Q: The target is the PPPDE domain-containing protein from the CUG-Ser2 clade.

Target sequence: MSEEDQSFPVKLYVYDLSQGMARAMSPQIIGIQIDAIYHTSLVVHGKEFFFSRGISFTNPPGSTIYGQPIEVVDLGETFITEDLLNDYLDNMKAEYHENSYDLFQHNCNHFSNELSDFLVNKQIPSKIRDLPSLVLSTPMGQMFSQMLSSQLTAYATSVGPNDHSL

Starting binder: MSEREKIKRKKRELFEELFKLFDELKEILKADPDDPENQEKAVEIFKKMLEKIREFYKENYGRDPDLAEWLDYLRVVVILFGRQ

Folding the sequences together gives this model.
């Protein structure tokens, strides 16, 4: 076998942050069936990559605090080596640093989508990408998003710097 | 019950507390969203929601959540209860 033609499988791990509540409650509460509130990560080269406290990974895949994925999507195969991937991730760090996380505009699913496009020239499933618009279409949702933007970082800064957890 | 299953149950209990706090926050803002006193009360409830998430992390993971982790919990609450 030629090592010059080696390709590597790419998977999307899909998690439900709501612990099943979105599927159970969403028709009654919001009048629309939502099957999950999604967190996603990309698995390639034996590591699970995700955006949370900056760009992070776990080894082996499936060992995060998110538990077991509710779905594993086969995104195909990539010729991108681990070294090239690491170089690309280093370039992404300026955009995906730990203080850039945003509830609807810049989250783990945006990272997964960008990385999927780099590795296999595919977008992640639209059901995952389209969910934020439900909230941002309402005045209350917009107001709460503005409150989050102004208050979360201030609160986290007030408690985080004194806790050496970083 | 495994430790993972115990944490999942505690996480659902956390969400129930967050939903109650978020309902209270919504009621204050619906009354008069431009009133500075109501805005201050809403911020206090929001900080309590953040504190509940932090307490859950300290108890179950021995650390504070990072910003994305706080936001993941808030995303569940806002998506499910923020349209009303």
């Amino acid at each position: 076998m030629s090592e010059e033609d080696q390709s590597f499988p790419v998977k999307l791990y899909v998690y439900d942050l709501s612990q099943g509540m979105a599927r159970a409650m969403s028709p009654q509460i919001i009048g629309i069936q939502i099957d999950a509130i999604y967190h996603t990560s990309l698995v390639v080269h034996g590591k699970e990559f995700f955006f949370s406290r900056g760009i992070s990974f776990t080894n082996p895949p499936g060992s995060t605090i998110y538990g077991q994925p509710i779905e594993v999507v086969d995104l195909g195969e990539t010729f991108i080596t681990e070294d090239l991937l690491n170089d690309y991730l280093d370039n992404m760090k300026a955009e995906y640093h730990e203080n850039s996380y945003d509830l609807f505009q810049h989250n783990c699913n945006h990272f997964s989508n960008e990385l999927s496009d780099f590795l296999v020239n595919k977008q992640i499933p639209s059901k995952i990408r389209d969910l934020p618009s439900l909230v941002l279409s309402t005045p209350m949702g917009q107001m709460f998003s503005q409150m989050l933007s102004s208050q979360l970082t201030a609160y986290a800064t007030s408690v985080g710097p004194n806790d050496h957890s970083l | 019950m495994s430790e993972r299953e115990k944490i999942k149950r505690k996480k659902r209990e956390l969400f129930e507390e967050l939903f109650k706090l978020f309902d209270e926050l919504k009621e204050i803002l619906k009354a008069d969203p431009d009133d500075p006193e109501n805005q201050e009360k809403a911020v206090e409830i929001f900080k309590k929601m953040l504190e509940k998430i932090r307490e859950f992390y300290k108890e179950n993971y021995g650390r504070d959540p990072d910003l994305a982790e706080w936001l993941d919990y808030l995303r569940v609450v806002v998506i499910l209860f923020g349209r009303q």

A: All structures and changes in binding here come from prediction, not measurement.

Q: Binder L80, in helix 3, touches target A22. What does L80I do?

A: Predicted binding is reduced, and the starting binder remains the baseline. The binder cannot be placed reliably, so its new contacts are unknown. Isoleucine branches closer to the backbone than leucine, which may fit this spot poorly.

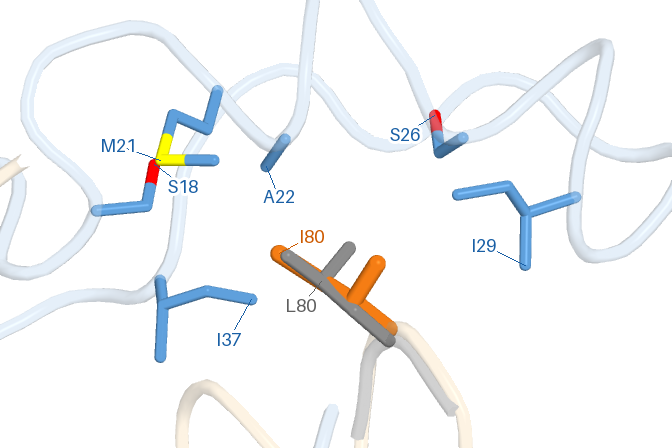
L80I is shown near target A22 and I37, with the old side chain gray, the new one orange and target residues blue. Only one of the repeated predictions is pictured each time, with dashes for its possible hydrogen bonds; the text follows the consensus of the predictions, so the two can differ.

Q: What about K26M/D72F? Binder K26 has no consistent target contact, while D72 touches target L17 and hydrogen-bonds to target Y66 and Y101.

A: Predicted affinity decreases sharply, so neither is kept. No dependable complex emerges. Phenylalanine cannot make aspartate's hydrogen bonds, a plausible cause, although K26M may contribute.

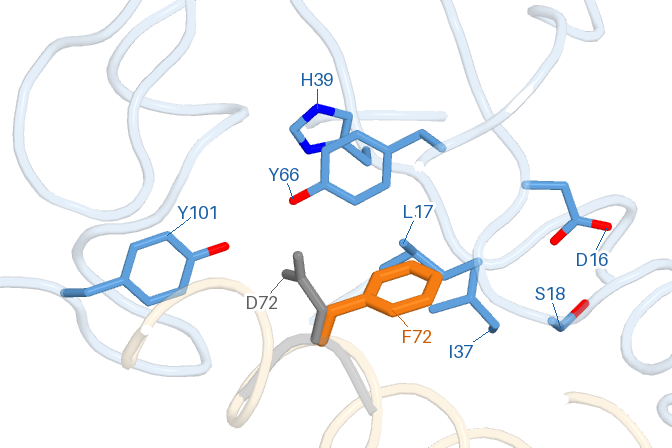
D72F is overlaid on the earlier pose, near target L17, Y66 and Y101.

Q: In K47Q/V78M, binder K47 only grazes target Q151 and Y155, and V78 rests against target F104, V135 and F144. What happens?

A: Predicted binding is essentially unchanged, and the baseline stays. Binder Q47 is as peripheral as the lysine. M78 keeps the valine's partners and reaches target G141, so there seems to be room for a longer side chain, without evident benefit.

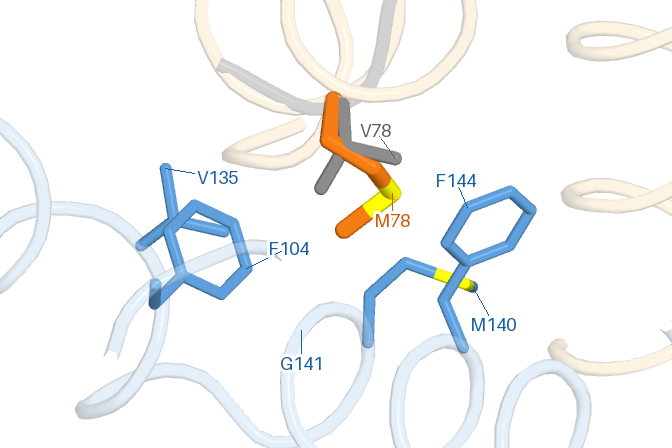
V78M is shown with target F104, V135, G141 and F144.

Q: Binder L25 meets target F144 and M147, and Y57 meets target I65. How does L25F/Y57F fare?

A: The predicted effect is neutral, and the pair is dropped. Binder F25 adds target M140, and F57 still touches target I65, suggesting the hydroxyl matters little. Gains may be offset elsewhere, since binder Q84 loses its hydrogen bond to the backbone of target I29.

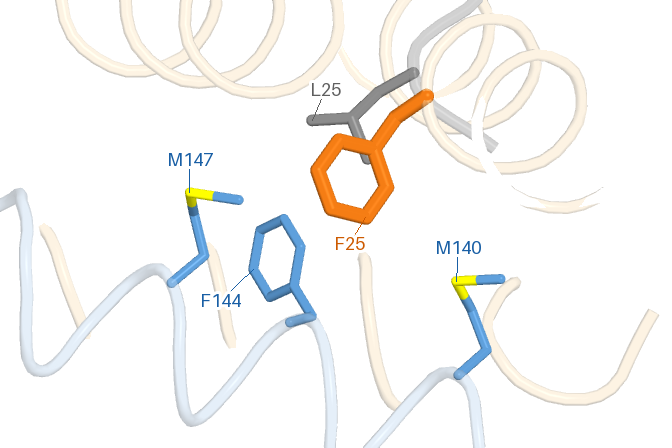
L25F is shown with target M140, F144 and M147.

Q: Binder R12, in helix 1, lies against target Q19. What follows from R12L?

A: This design is expected to be a stronger binder and becomes the baseline. L12 retains target Q19 and adds M21. Leucine probably suits that nonpolar methionine better than a charged arginine does.

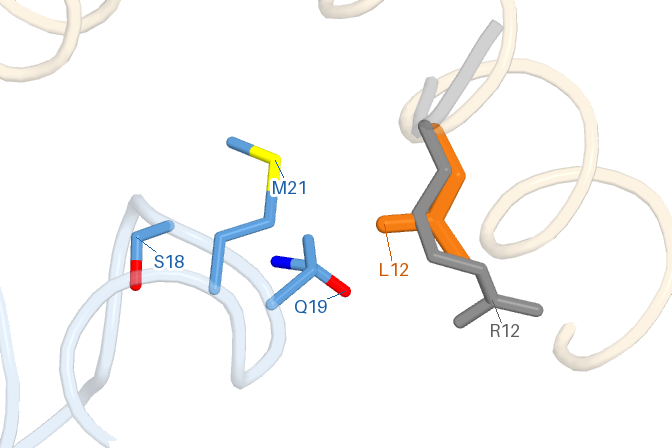
R12L is shown with target Q19 and M21.

Q: In that baseline, binder K47 brushes target Y155, and V78 touches target F104 and V135. What does K47F/V78I do?

A: Predicted affinity increases, and both carry forward. Binder F47 settles against target Y155, while I78 contacts target V135 and L148. An aromatic pairing and extra nonpolar bulk could each help. Glutamine and methionine at these positions make no net difference, so side-chain shape may matter.

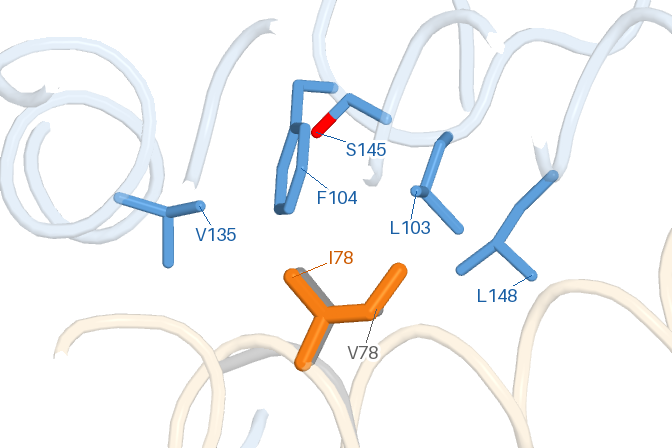
V78I is shown with target F104, V135 and L148.

Q: V43S/L50F alters helix 2, where binder V43 touches target Q151 and L50 touches target L152 and Y155. How does it compare?

A: It is predicted to bind better and takes over as the baseline. Binder S43 hydrogen-bonds to target Q151, and F50 spans target L148, Q151, L152 and Y155. Serine offers the glutamine a polar partner and the ring covers more of the target helix, but their contributions cannot be separated.

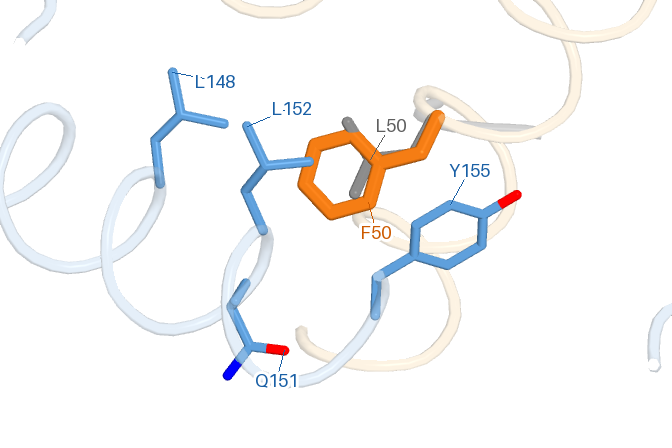
L50F is shown with target L148, Q151, L152 and Y155.

Q: Binder F46 sits against target M147, L148 and Q151. What is the effect of F46W?

A: The predicted effect is positive, so W46 joins the baseline. It has the same partners, which its broader ring may cover more fully. Contacts also shift elsewhere: binder G82 gains a backbone hydrogen bond with target G141, while binder L29 leaves target M143 and F144.

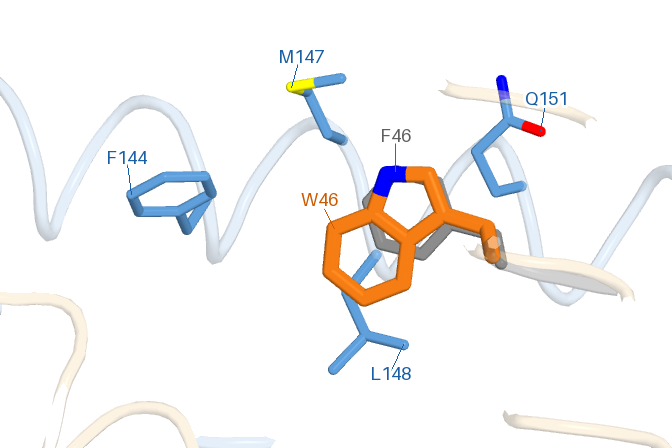
F46W is shown with target M147, L148 and Q151.

Q: Binder L80 now touches target I37. What about L80Y?

A: Predicted binding is greatly reduced, and leucine stays. The placement is too uncertain to read contacts from. With both isoleucine and tyrosine unfavorable, the site may need leucine's particular size and shape.

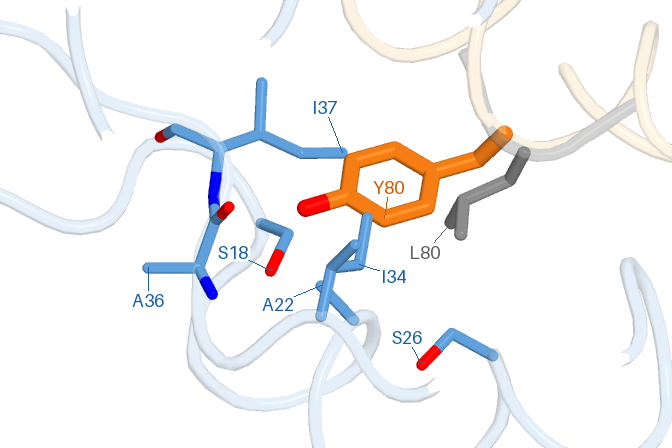
L80Y is overlaid on the earlier pose, near target A22, S26 and I37.

Q: Binder F50 covers target L148, Q151, L152 and Y155, and I79 nestles among target I37, F104, L131 and V135. How does F50V/I79V fare?

A: It is expected to be a much weaker binder and is set aside. Binder V50 loses target L148 and Q151, and the hydrogen bond from binder S43 disappears. V79 keeps its partners with less bulk. Both valines may leave nonpolar space unfilled, though neither is tested alone.

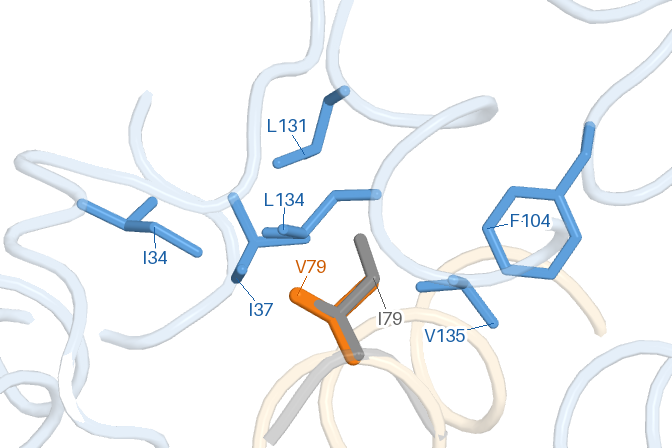
I79V is shown with target I37, F104, L131 and V135.

Q: With F15L/W70Y, binder F15 starts against target M21, and W70 against target L152 and Y155. What results?

A: Predicted binding is improved, making this the baseline. Binder L15 touches target S18 as well as M21, and Y70 keeps the tryptophan's partners. Binder D72 loses its hydrogen bond to target Y101. The smaller side chains might seat more easily, but the contacts offer no clear explanation.

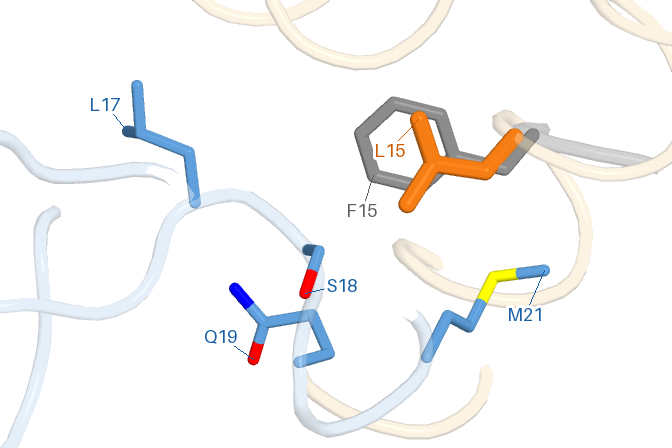
F15L is shown with target S18 and M21.

Q: Binder F19 touches target M21, while D72 touches target L17 and Y66 and hydrogen-bonds to the latter. What does F19Y/D72V do?

A: The predicted effect is strongly negative, and both are discarded. There is no trustworthy binding pose. Like phenylalanine, valine at binder position 72 cannot hydrogen-bond to target Y66, which may explain both results. Here, though, a new hydroxyl near target M21 could also be responsible.

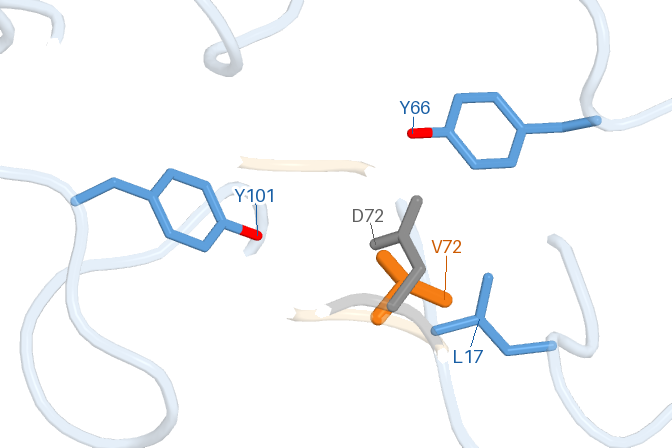
D72V is overlaid on the earlier pose, near target L17, Y66 and Y101.

Q: Binder K11 lies along target Q19 and hydrogen-bonds to the backbone of target I65. What about K11R?

A: The design is predicted to bind worse, so lysine remains. R11 hydrogen-bonds to target Q19 instead of I65, and binder D72 loses its bond to target Y66. The charge is the same, so the geometry of arginine's wider tip is a likelier cause.

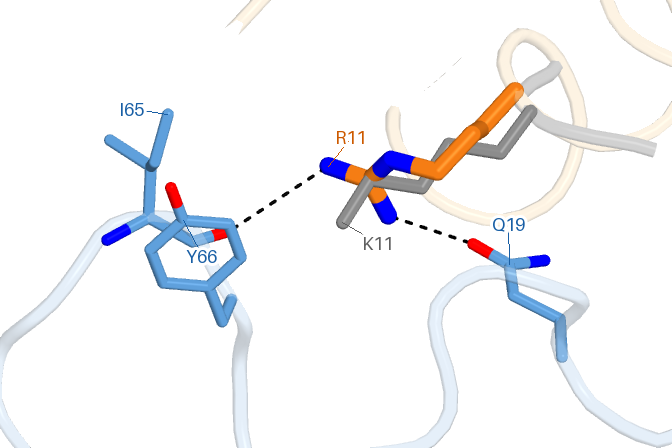
K11R is shown with target Q19, I65 and Y66.

Q: And K11R/R75A? Binder K11 has the contacts just described. R75 touches target I37, L103 and F104 and hydrogen-bonds to target Y101 and the Y38 backbone.

A: Predicted affinity decreases, and the baseline holds. Binder R11 again switches its hydrogen bond to target Q19, and A75 touches only target L103. Losing the arginine's contacts looks costly, but K11R is unfavorable alone, so the cost of R75A is uncertain.

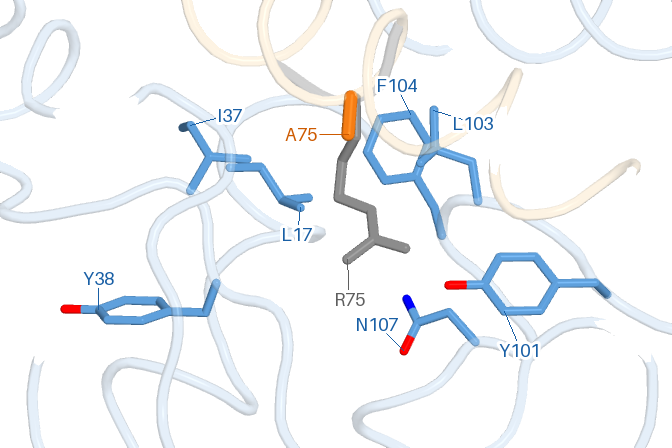
R75A is shown with target I37, Y38, Y101, L103 and F104.

Q: Binder E51 touches and hydrogen-bonds to target Y155, and L67 touches target L152. How does E51D/L67K compare?

A: Predicted affinity is about the same, and neither is adopted. Binder D51 preserves the hydrogen bond, while K67 trades target L152 for a hydrogen bond to the backbone of target Y101. The polar gain may balance the nonpolar loss.

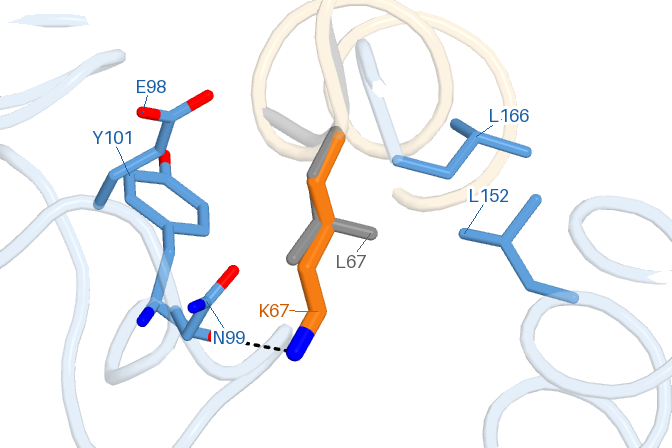
L67K is shown with target Y101 and L152.

Q: Binder E69, in helix 3, rests against target I65. What happens with E69R?

A: It is predicted to bind far worse and is not kept. The complex cannot be modelled with confidence. Reversed charge or added length may be disruptive, but the contact with nonpolar target I65 does not settle why.

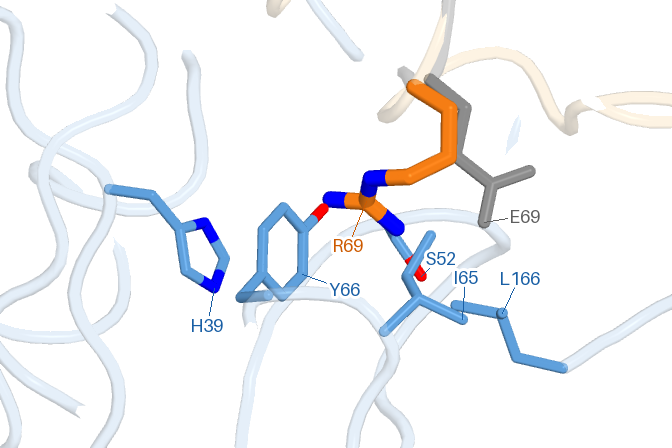
E69R is overlaid on the earlier pose, near target H39, I65 and Y66.

Q: Which design is best overall?

A: The one carrying R12L/F15L/V43S/F46W/K47F/L50F/W70Y/V78I. It is predicted to bind far better than the starting binder, with a confidently modelled interface.

Its sequence: MSEREKIKRKKLELLEELFKLFDELKEILKADPDDPENQEKASEIWFKMFEKIREFYKENYGRDPDLAEYLDYLRVVIILFGRQ

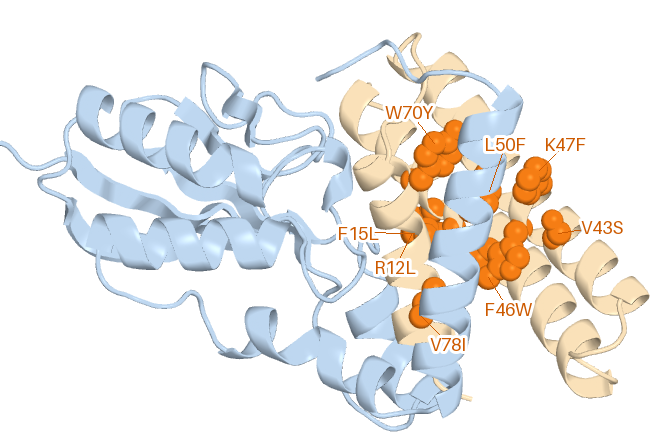
The whole final complex shows the target in pale blue, the binder in pale orange and the substituted side chains as orange spheres.

Q: What does this target want from a binder?

A: The predictions favor broad nonpolar coverage with well-placed hydrogen bonds. Aromatic binder residues W46, F47, F50 and Y70 cover the target helix from M147 to Y155, with binder S43 bonding to target Q151. Leucines at binder positions 12 and 15 suit target M21, and isoleucines at 78 and 79 fill the nonpolar patch around target F104. Several of these arrive in pairs, so their individual value is uncertain.

The predictions also favor keeping binder K11, E69 and L80 and, less conclusively, D72 and R75, which hydrogen-bond to target Y66, Y101 and the Y38 backbone between them. They argue against arginine at binder position 11 or 69, isoleucine or tyrosine at 80, shrinking 50 and 79 together, and probably any nonpolar residue at 72.